How do you get a protein to settle on a surface where greasy side chains lie among lysines and arginines? Hydrophobic groups favor burial, while charged ones need water or a polar partner. That was the problem posed by the ribonuclease P protein component from Candidatus Borkfalkia, and our binder was a nanobody. Every structure and binding effect here was computed, not measured.

The target, possibly one domain of the protein: MYTRLKKNNEFQRLFTRGKKCFSPALIILYMPSDRMRLGVCVSKKHGKSVRRNRIKRLLREAFRRECPLFPRGYSVILIPKQAEEYSLSAFEKSLHSAMTREGLLK

The starting nanobody, numbered sequentially along its chain: QVQLVESGGGLVQAGGSLRLSCAASGSTFNILYMGWYRQAPGKERELVAAIAMGGTSTYYADSVKGRFTISRDNAKNTVYLQMNSLKPEDTAVYYCAAFDIKTLEEYWGQGTQVTVSS

In silico complex, binder last:
Amino acid sequence: MYTRLKKNNEFQRLFTRGKKCFSPALIILYMPSDRMRLGVCVSKKHGKSVRRNRIKRLLREAFRRECPLFPRGYSVILIPKQAEEYSLSAFEKSLHSAMTREGLLK
Amino acid sequence: QVQLVESGGGLVQAGGSLRLSCAASGSTFNILYMGWYRQAPGKERELVAAIAMGGTSTYYADSVKGRFTISRDNAKNTVYLQMNSLKPEDTAVYYCAAFDIKTLEEYWGQGTQVTVSS
Repeated sequence: MYTRLKKNNEFQRLFTRGKKCFSPALIILYMPSDRMRLGVCVSKKHGKSVRRNRIKRLLREAFRRECPLFPRGYSVILIPKQAEEYSLSAFEKSLHSAMTREGLLK
Repeated sequence: QVQLVESGGGLVQAGGSLRLSCAASGSTFNILYMGWYRQAPGKERELVAAIAMGGTSTYYADSVKGRFTISRDNAKNTVYLQMNSLKPEDTAVYYCAAFDIKTLEEYWGQGTQVTVSS
């Protein structure tokens, strides 16, 4: 279970102070937090409003599925790389692999 | 705007080495990472390696781990890809890329050909 990042200063703190990791589908920023928090950044380069909202839903669902695997709270920003198609399985796999590499999962 | 200029490509025999360079110029303050993609004929472009412009985070595709090393020189806004133990399957156009966190845009160089002969 996670709450959403909403305030601009929360995003800016992660952009400036957060640790960064990369994968083929995602750029991931993160830092320790008292609870799991998620922000998603999807720009106009990813498509029109309907497409951007679908991407956001996929990212949030991928994160929701991985949330129980975290042993402590983190604030996380997900930024999808541009692609012709987006899928839940690709985002979930990319997120799991990257967070495992960073040593953040049980 | 960010401009990226690649150099160092060429023809090399299998088992050999090449070092690619990518110099960034323009508005580089907000660049989160720089990295290298490659694209072989008939294949999709794939991320090969990336390095954060702050800190020490790196990424390598499984196909190049242990053979390729990405590094940076922040004073020159330049990243390097040292490619060792090259194989014919490494033949591709290699593109430098930089990601601007403020605009969420990825900038691309024009690419440099790497050809590995047997």

## Mutant 1: F99V

We began in the binder's CDR3, where F99 packed on the target's I27. Against the working design, still the starting sequence, the predicted advantage lay with the original. The mutant had no reliable pose, but valine may have been too short to cover I27.

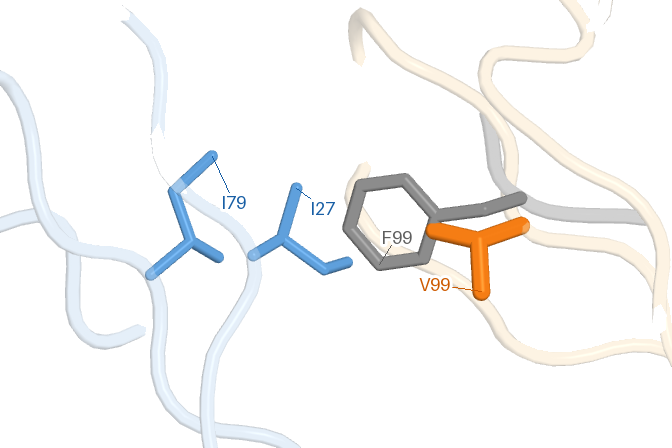
F99V near the target's I27 and I79, with the old side chain gray, the new one orange and target residues blue. Only one of the repeated predictions is pictured each time, with dashes for its possible hydrogen bonds; the description keeps to bonds found in a majority of the models.

## Mutant 2: N30S

Let's talk about N30S, at a CDR1 residue with no steady target contact. It left predicted binding about the same. Serine found no lasting partner either, and we kept asparagine.

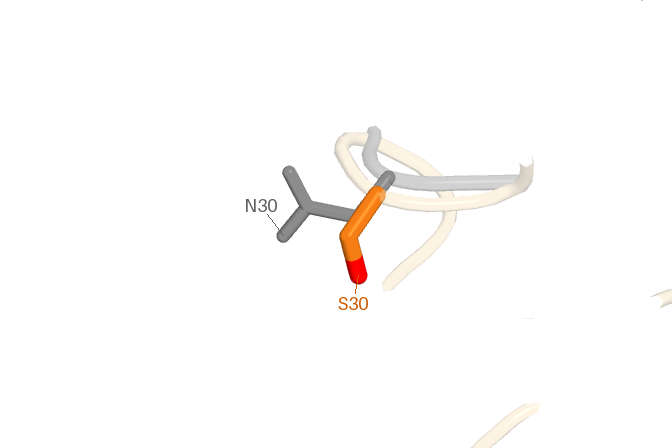
N30S, with no target residue close enough to draw.

## Mutant 3: L32Q and Y59V

L32, in CDR1, lay against the target's K20, while Y59, in CDR2, covered its F22, S23, P24 and R101. Swapping both yielded a binder predicted to grip far less firmly, with no dependable pose. Losing hydrophobic surface probably hurt, though we couldn't divide the blame.

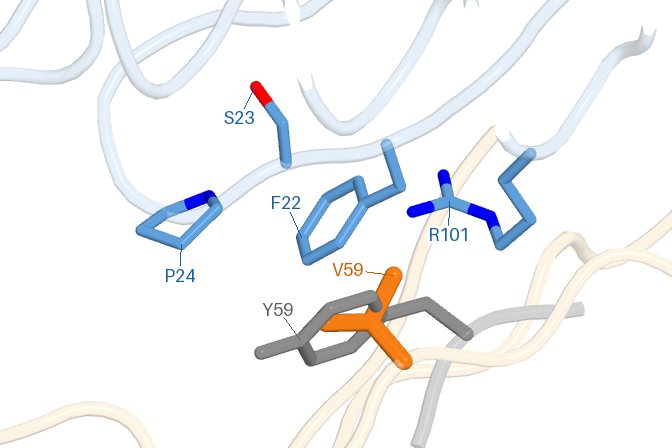
Y59V beside the target's F22, S23, P24 and R101.

## Mutant 4: Y59G and F99K

These swaps replaced the ring spanning the target's F22 to P24 and the ring on its I27. As a result, much predicted affinity was lost, and the pose became uncertain. Glycine offers no side chain, and lysine brings charge to a greasy spot; either could have been responsible.

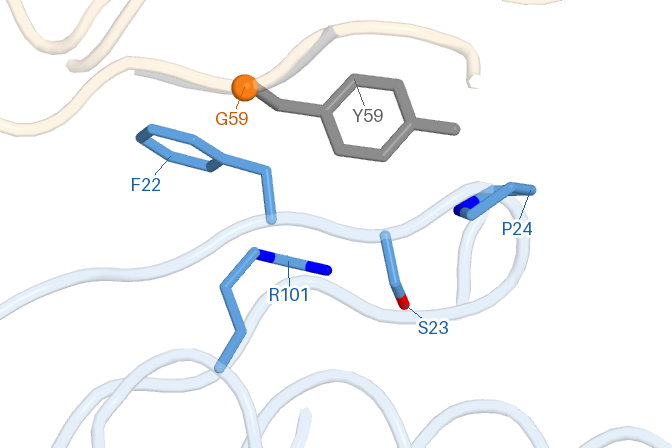
Y59G laid onto the earlier pose, with the target's F22, S23, P24 and R101.

## Mutant 5: Y33W

Y33, in CDR1, packed on the target's F22 and I27 and hydrogen-bonded to its K81. When it came to tryptophan, predicted binding got worse, and no clear pose emerged. The larger ring lacks tyrosine's hydroxyl and may have fitted poorly.

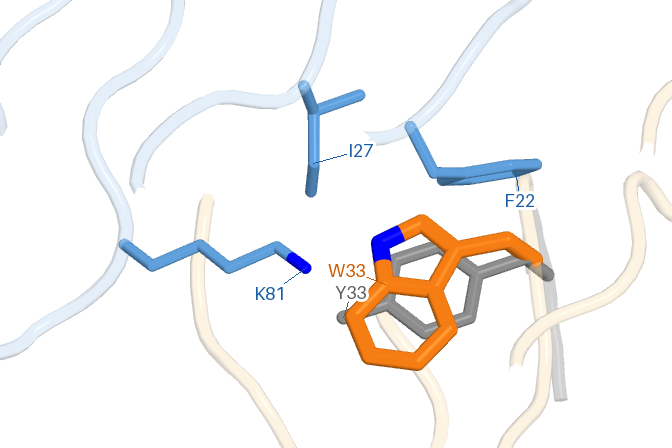
Y33W among the target's F22, I27 and K81.

## Mutant 6: Y33Q

Glutamine then replaced the same tyrosine, with its ring packing and its bond to K81. The computed effect on binding was unfavorable, and the placement doubtful. An amide can hydrogen-bond, but presumably couldn't replace the flat ring against F22 and I27.

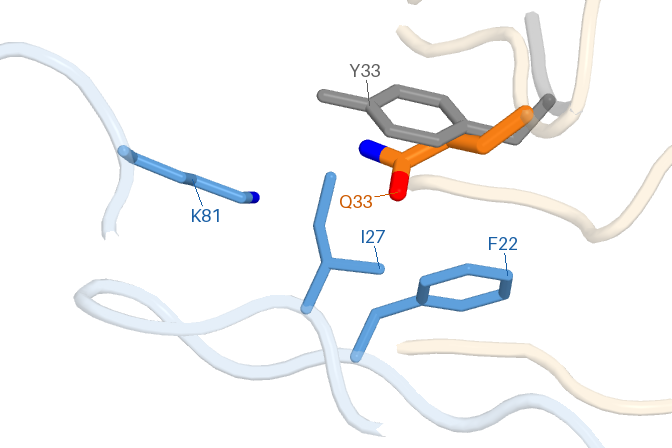
Y33Q with the target's F22, I27 and K81.

## Mutant 7: S57W

S57, in CDR2, hydrogen-bonded to the backbone of the target's K20. With S57W versus the working design, the predicted advantage went to the working design. We had no trustworthy pose, but a bulky indole may have crowded a spot that suited a small hydroxyl.

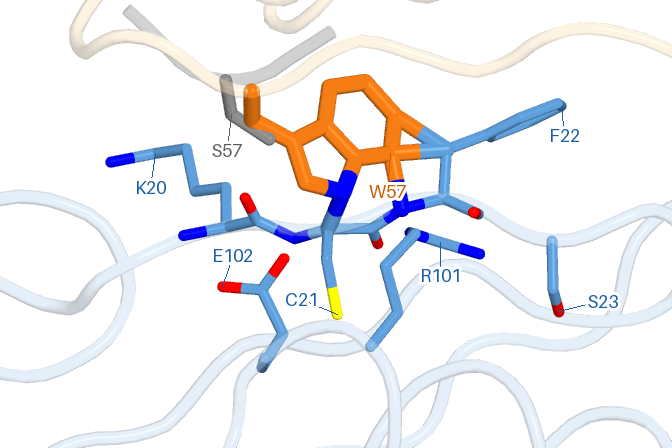
S57W near the target's K20, F22, R101 and E102.

## Mutant 8: A52Q

Let's turn to A52Q, in CDR2, where alanine rested on the target's F22. It helped predicted binding, and this became the working design. Glutamine packed on F22 too. Its longer chain may have covered more of the ring, though the contacts alone didn't explain the gain.

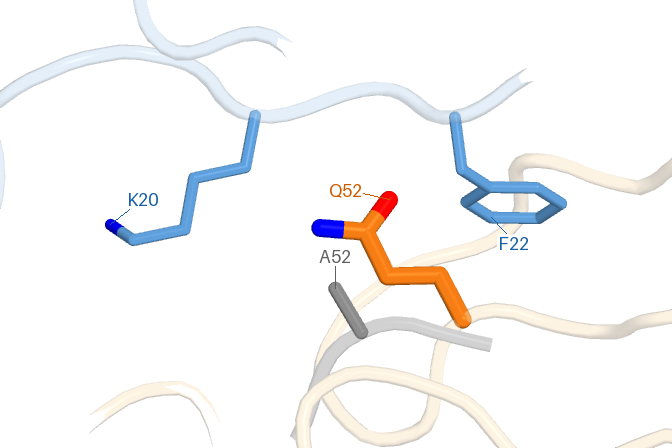
A52Q beside the target's K20 and F22.

## Mutant 9: Q52A and F99Y

Here Q52, on the target's F22, reverted to alanine, and F99, on its I27, acquired a hydroxyl. The pair yielded a binder predicted to grip more firmly, and we carried both forward.

A52 only grazed F22, while Y99 stayed on I27. The binder's L32 now reached I27 as well, and its T103 backbone hydrogen-bonded to the target's K45. Since this mutant differed from the start only by F99Y, tyrosine was the likely cause, perhaps by reseating the loops.

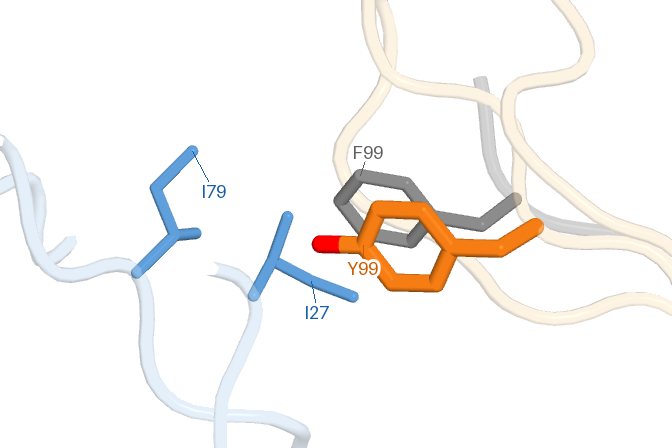
F99Y beside the target's I27 and I79.

## Mutant 10: A52Q

With Y99 in place, glutamine again replaced the alanine that hardly reached the target's F22. As a result, predicted affinity was gained, and the working design now carried Q52 and Y99.

Glutamine packed on F22 and hydrogen-bonded to the target's K20 backbone, while the binder's S57 picked up a bond to the target's R101. A strand's backbone can offer polar partners right beside a hydrophobic side chain, and glutamine seemed able to use both.

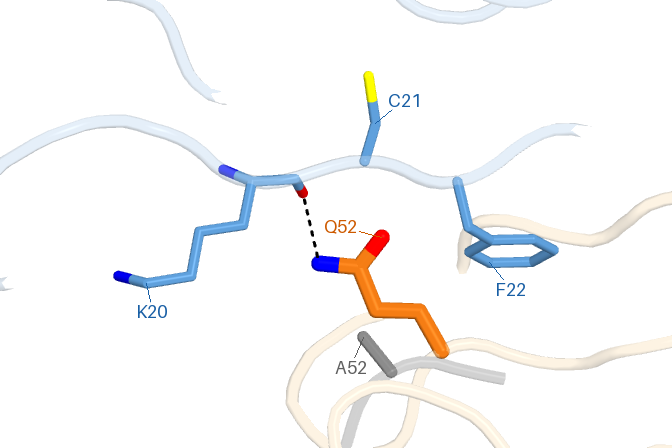
A52Q with the target's K20, C21 and F22.

## Mutant 11: Y33V

By now, Y33 packed on the target's F22, I27 and K81, still hydrogen-bonding to that lysine. When it came to valine, modelled binding got worse. Only the F22 contact survived at this position. The binder's framework Y37 bonded to K81, but apparently couldn't make up for the ring.

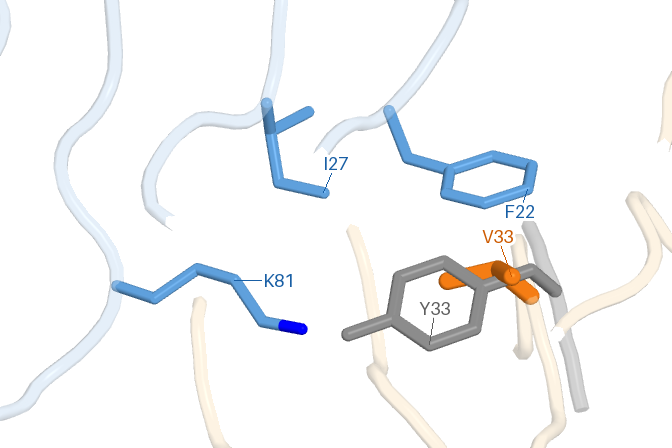
Y33V facing the target's F22, I27 and K81.

## Mutant 12: Y33I

Isoleucine was next to replace the tyrosine bridging the target's F22, I27 and K81. The predicted effect on binding was strongly unfavorable, with no convincing pose. Hydrophobicity alone seemed insufficient, although the contacts couldn't tell us why it fared worse than valine.

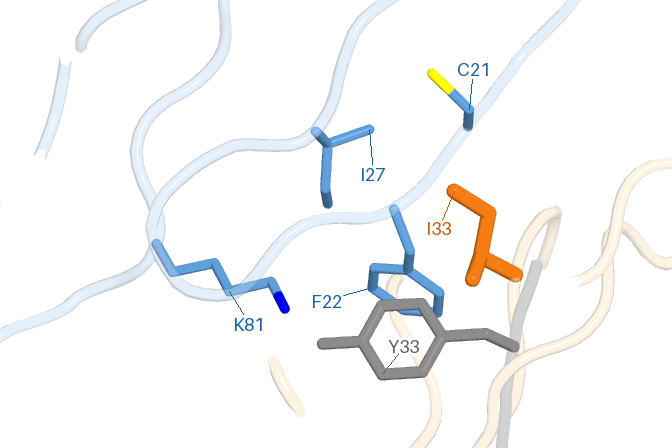
Y33I near the target's C21, F22, I27 and K81.

## Mutant 13: Y99F and T103L

In CDR3, Y99 sat on the target's I27, and the T103 backbone bonded to its K45. Against this double swap, the working design held the predicted advantage. Both contacts persisted, and the binder's Y37 gained a bond to the target's K81, so the contacts didn't explain the loss. It fitted the earlier preference for tyrosine, but leucine may have contributed.

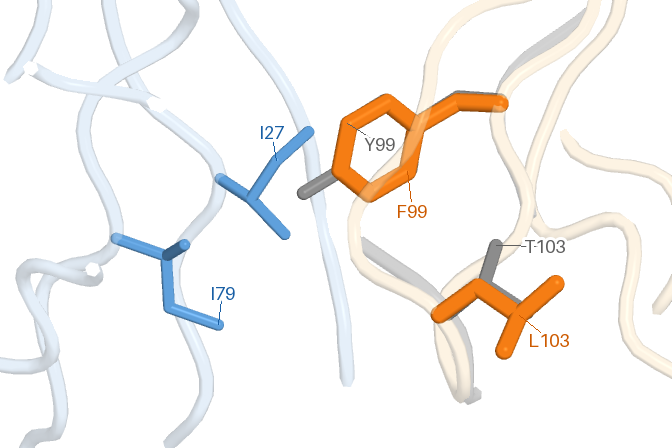
The Y99F and T103L mutant, with the target's I27 and I79.

## Mutant 14: Y33K

Let's talk about Y33K, replacing the ring that lay on the target's F22 and I27 and bonded to its K81. It badly hurt predicted binding, and the pose was unresolved. Besides losing the ring, it probably set one positive charge against another.

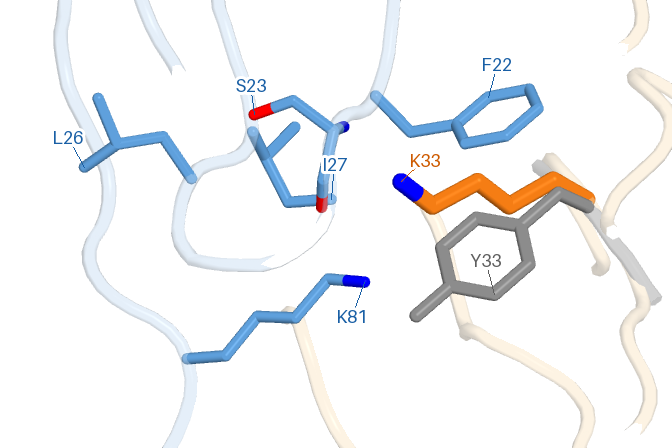
Y33K laid onto the earlier pose, near the target's F22, I27 and K81.

## Mutant 15: Y33M and L104D

This mutant changed Y33, on the target's F22, I27 and K81, along with CDR3's L104, which packed on the target's I79 and bonded through its backbone to K45. It yielded a binder expected to grip far less firmly, without a credible pose. Aspartate would suit I79 poorly, but losing Y33 might have been enough.

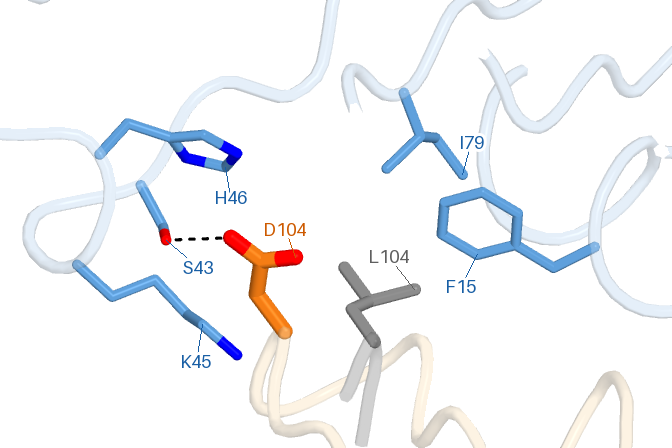
L104D near the target's F15, S43, K45, H46 and I79.

## Mutant 16: L32V

L32 touched both K20 and I27 on the target. As a result of shortening it to valine, predicted affinity was lost. Valine kept K20 but missed I27, suggesting that reach mattered, even though the binder's T58 gained a backbone bond to the target's R101.

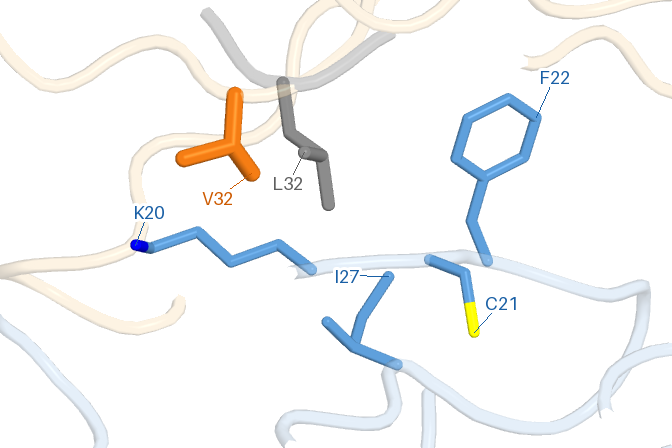
L32V beside the target's K20, C21, F22 and I27.

## Mutant 17: T58S and T103S

T58, in CDR2, brushed the target's F22 and R101, and T103 held its K45 through the backbone. With serine at both, predicted binding stayed roughly where it was, and we kept the threonines. S58 still skimmed R101 and S103 retained the backbone bond, so the methyl groups seemed dispensable.

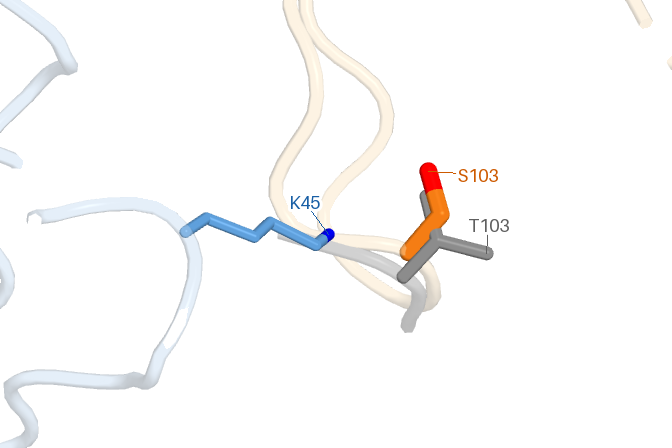
T103S beside the target's K45.

## Mutant 18: I101L

The binder's I101, in CDR3, packed on the target's F15. For leucine, the computed effect on binding was essentially null, so isoleucine stayed. Leucine kept F15 and added the target's K20, while the binder's T58 backbone bonded to the target's R101. Either isomer apparently supplied enough hydrophobic surface.

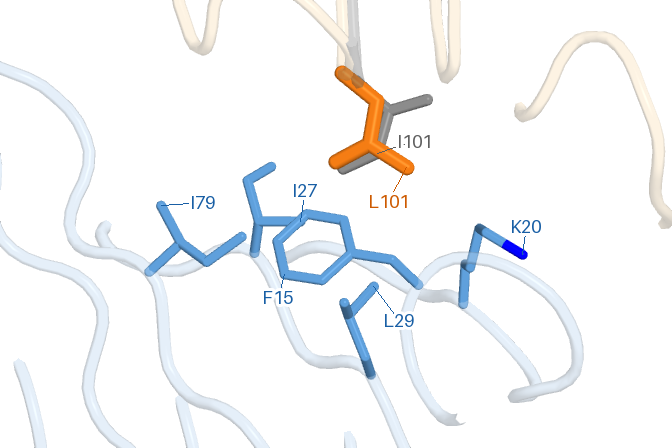
I101L among the target's F15, K20, I27, L29 and I79.

## Mutant 19: T58I

T58 made only glancing contact with the target's F22 and R101. For T58I versus the working design, the prediction was about a tie, and threonine remained. The I58 backbone bonded to R101 and the binder's S57 packed on F22, but neither contact needed the isoleucine side chain directly.

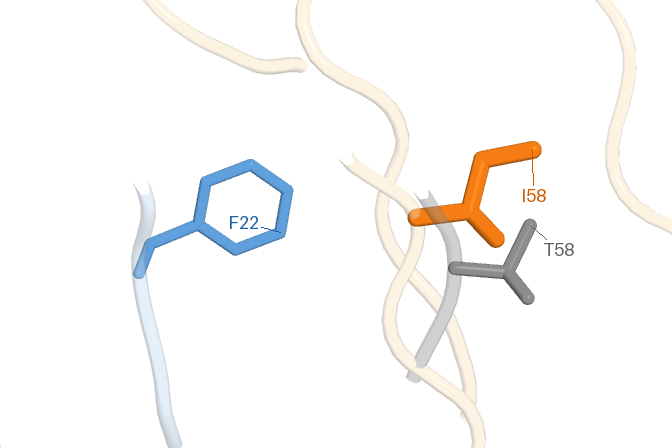
T58I near the target's F22.

## What this target wants

The best design overall was mutant 10, carrying A52Q and F99Y. Its predicted binding was far better than the start's, although the modelled interface was only moderately confident.

Its sequence: QVQLVESGGGLVQAGGSLRLSCAASGSTFNILYMGWYRQAPGKERELVAAIQMGGTSTYYADSVKGRFTISRDNAKNTVYLQMNSLKPEDTAVYYCAAYDIKTLEEYWGQGTQVTVSS

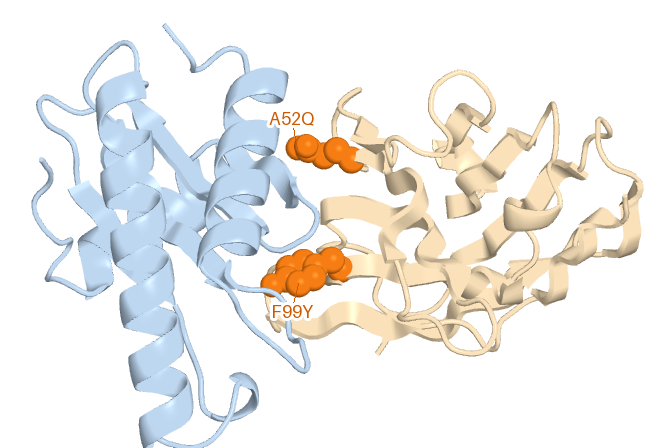
The final complex, with the target pale blue, the binder pale orange and the side chains changed from the start as orange spheres.

The predictions favored covering the target's F22 and I27 with side chains that also offered a polar group. On the binder, that meant tyrosine at 33, which also bonded to the target's K81, tyrosine at 99 over I27, and glutamine at 52, joining F22 to the K20 backbone. Leucine at 32 supplied reach to I27, and a small polar residue at 57 met the target's R101.

Around that core, the binder's Y59 covered the target's F22 and P24, and L104 covered its I79, though neither was tested alone. Binder position 101 accepted isoleucine or leucine against the target's F15, and the backbone at 103 and 104 held its K45. Positions 30 and 58 tolerated the swaps tried.

The predictions argued against replacing Y33, especially with isoleucine or lysine, against shrinking 32 or 99, and against tryptophan at 57.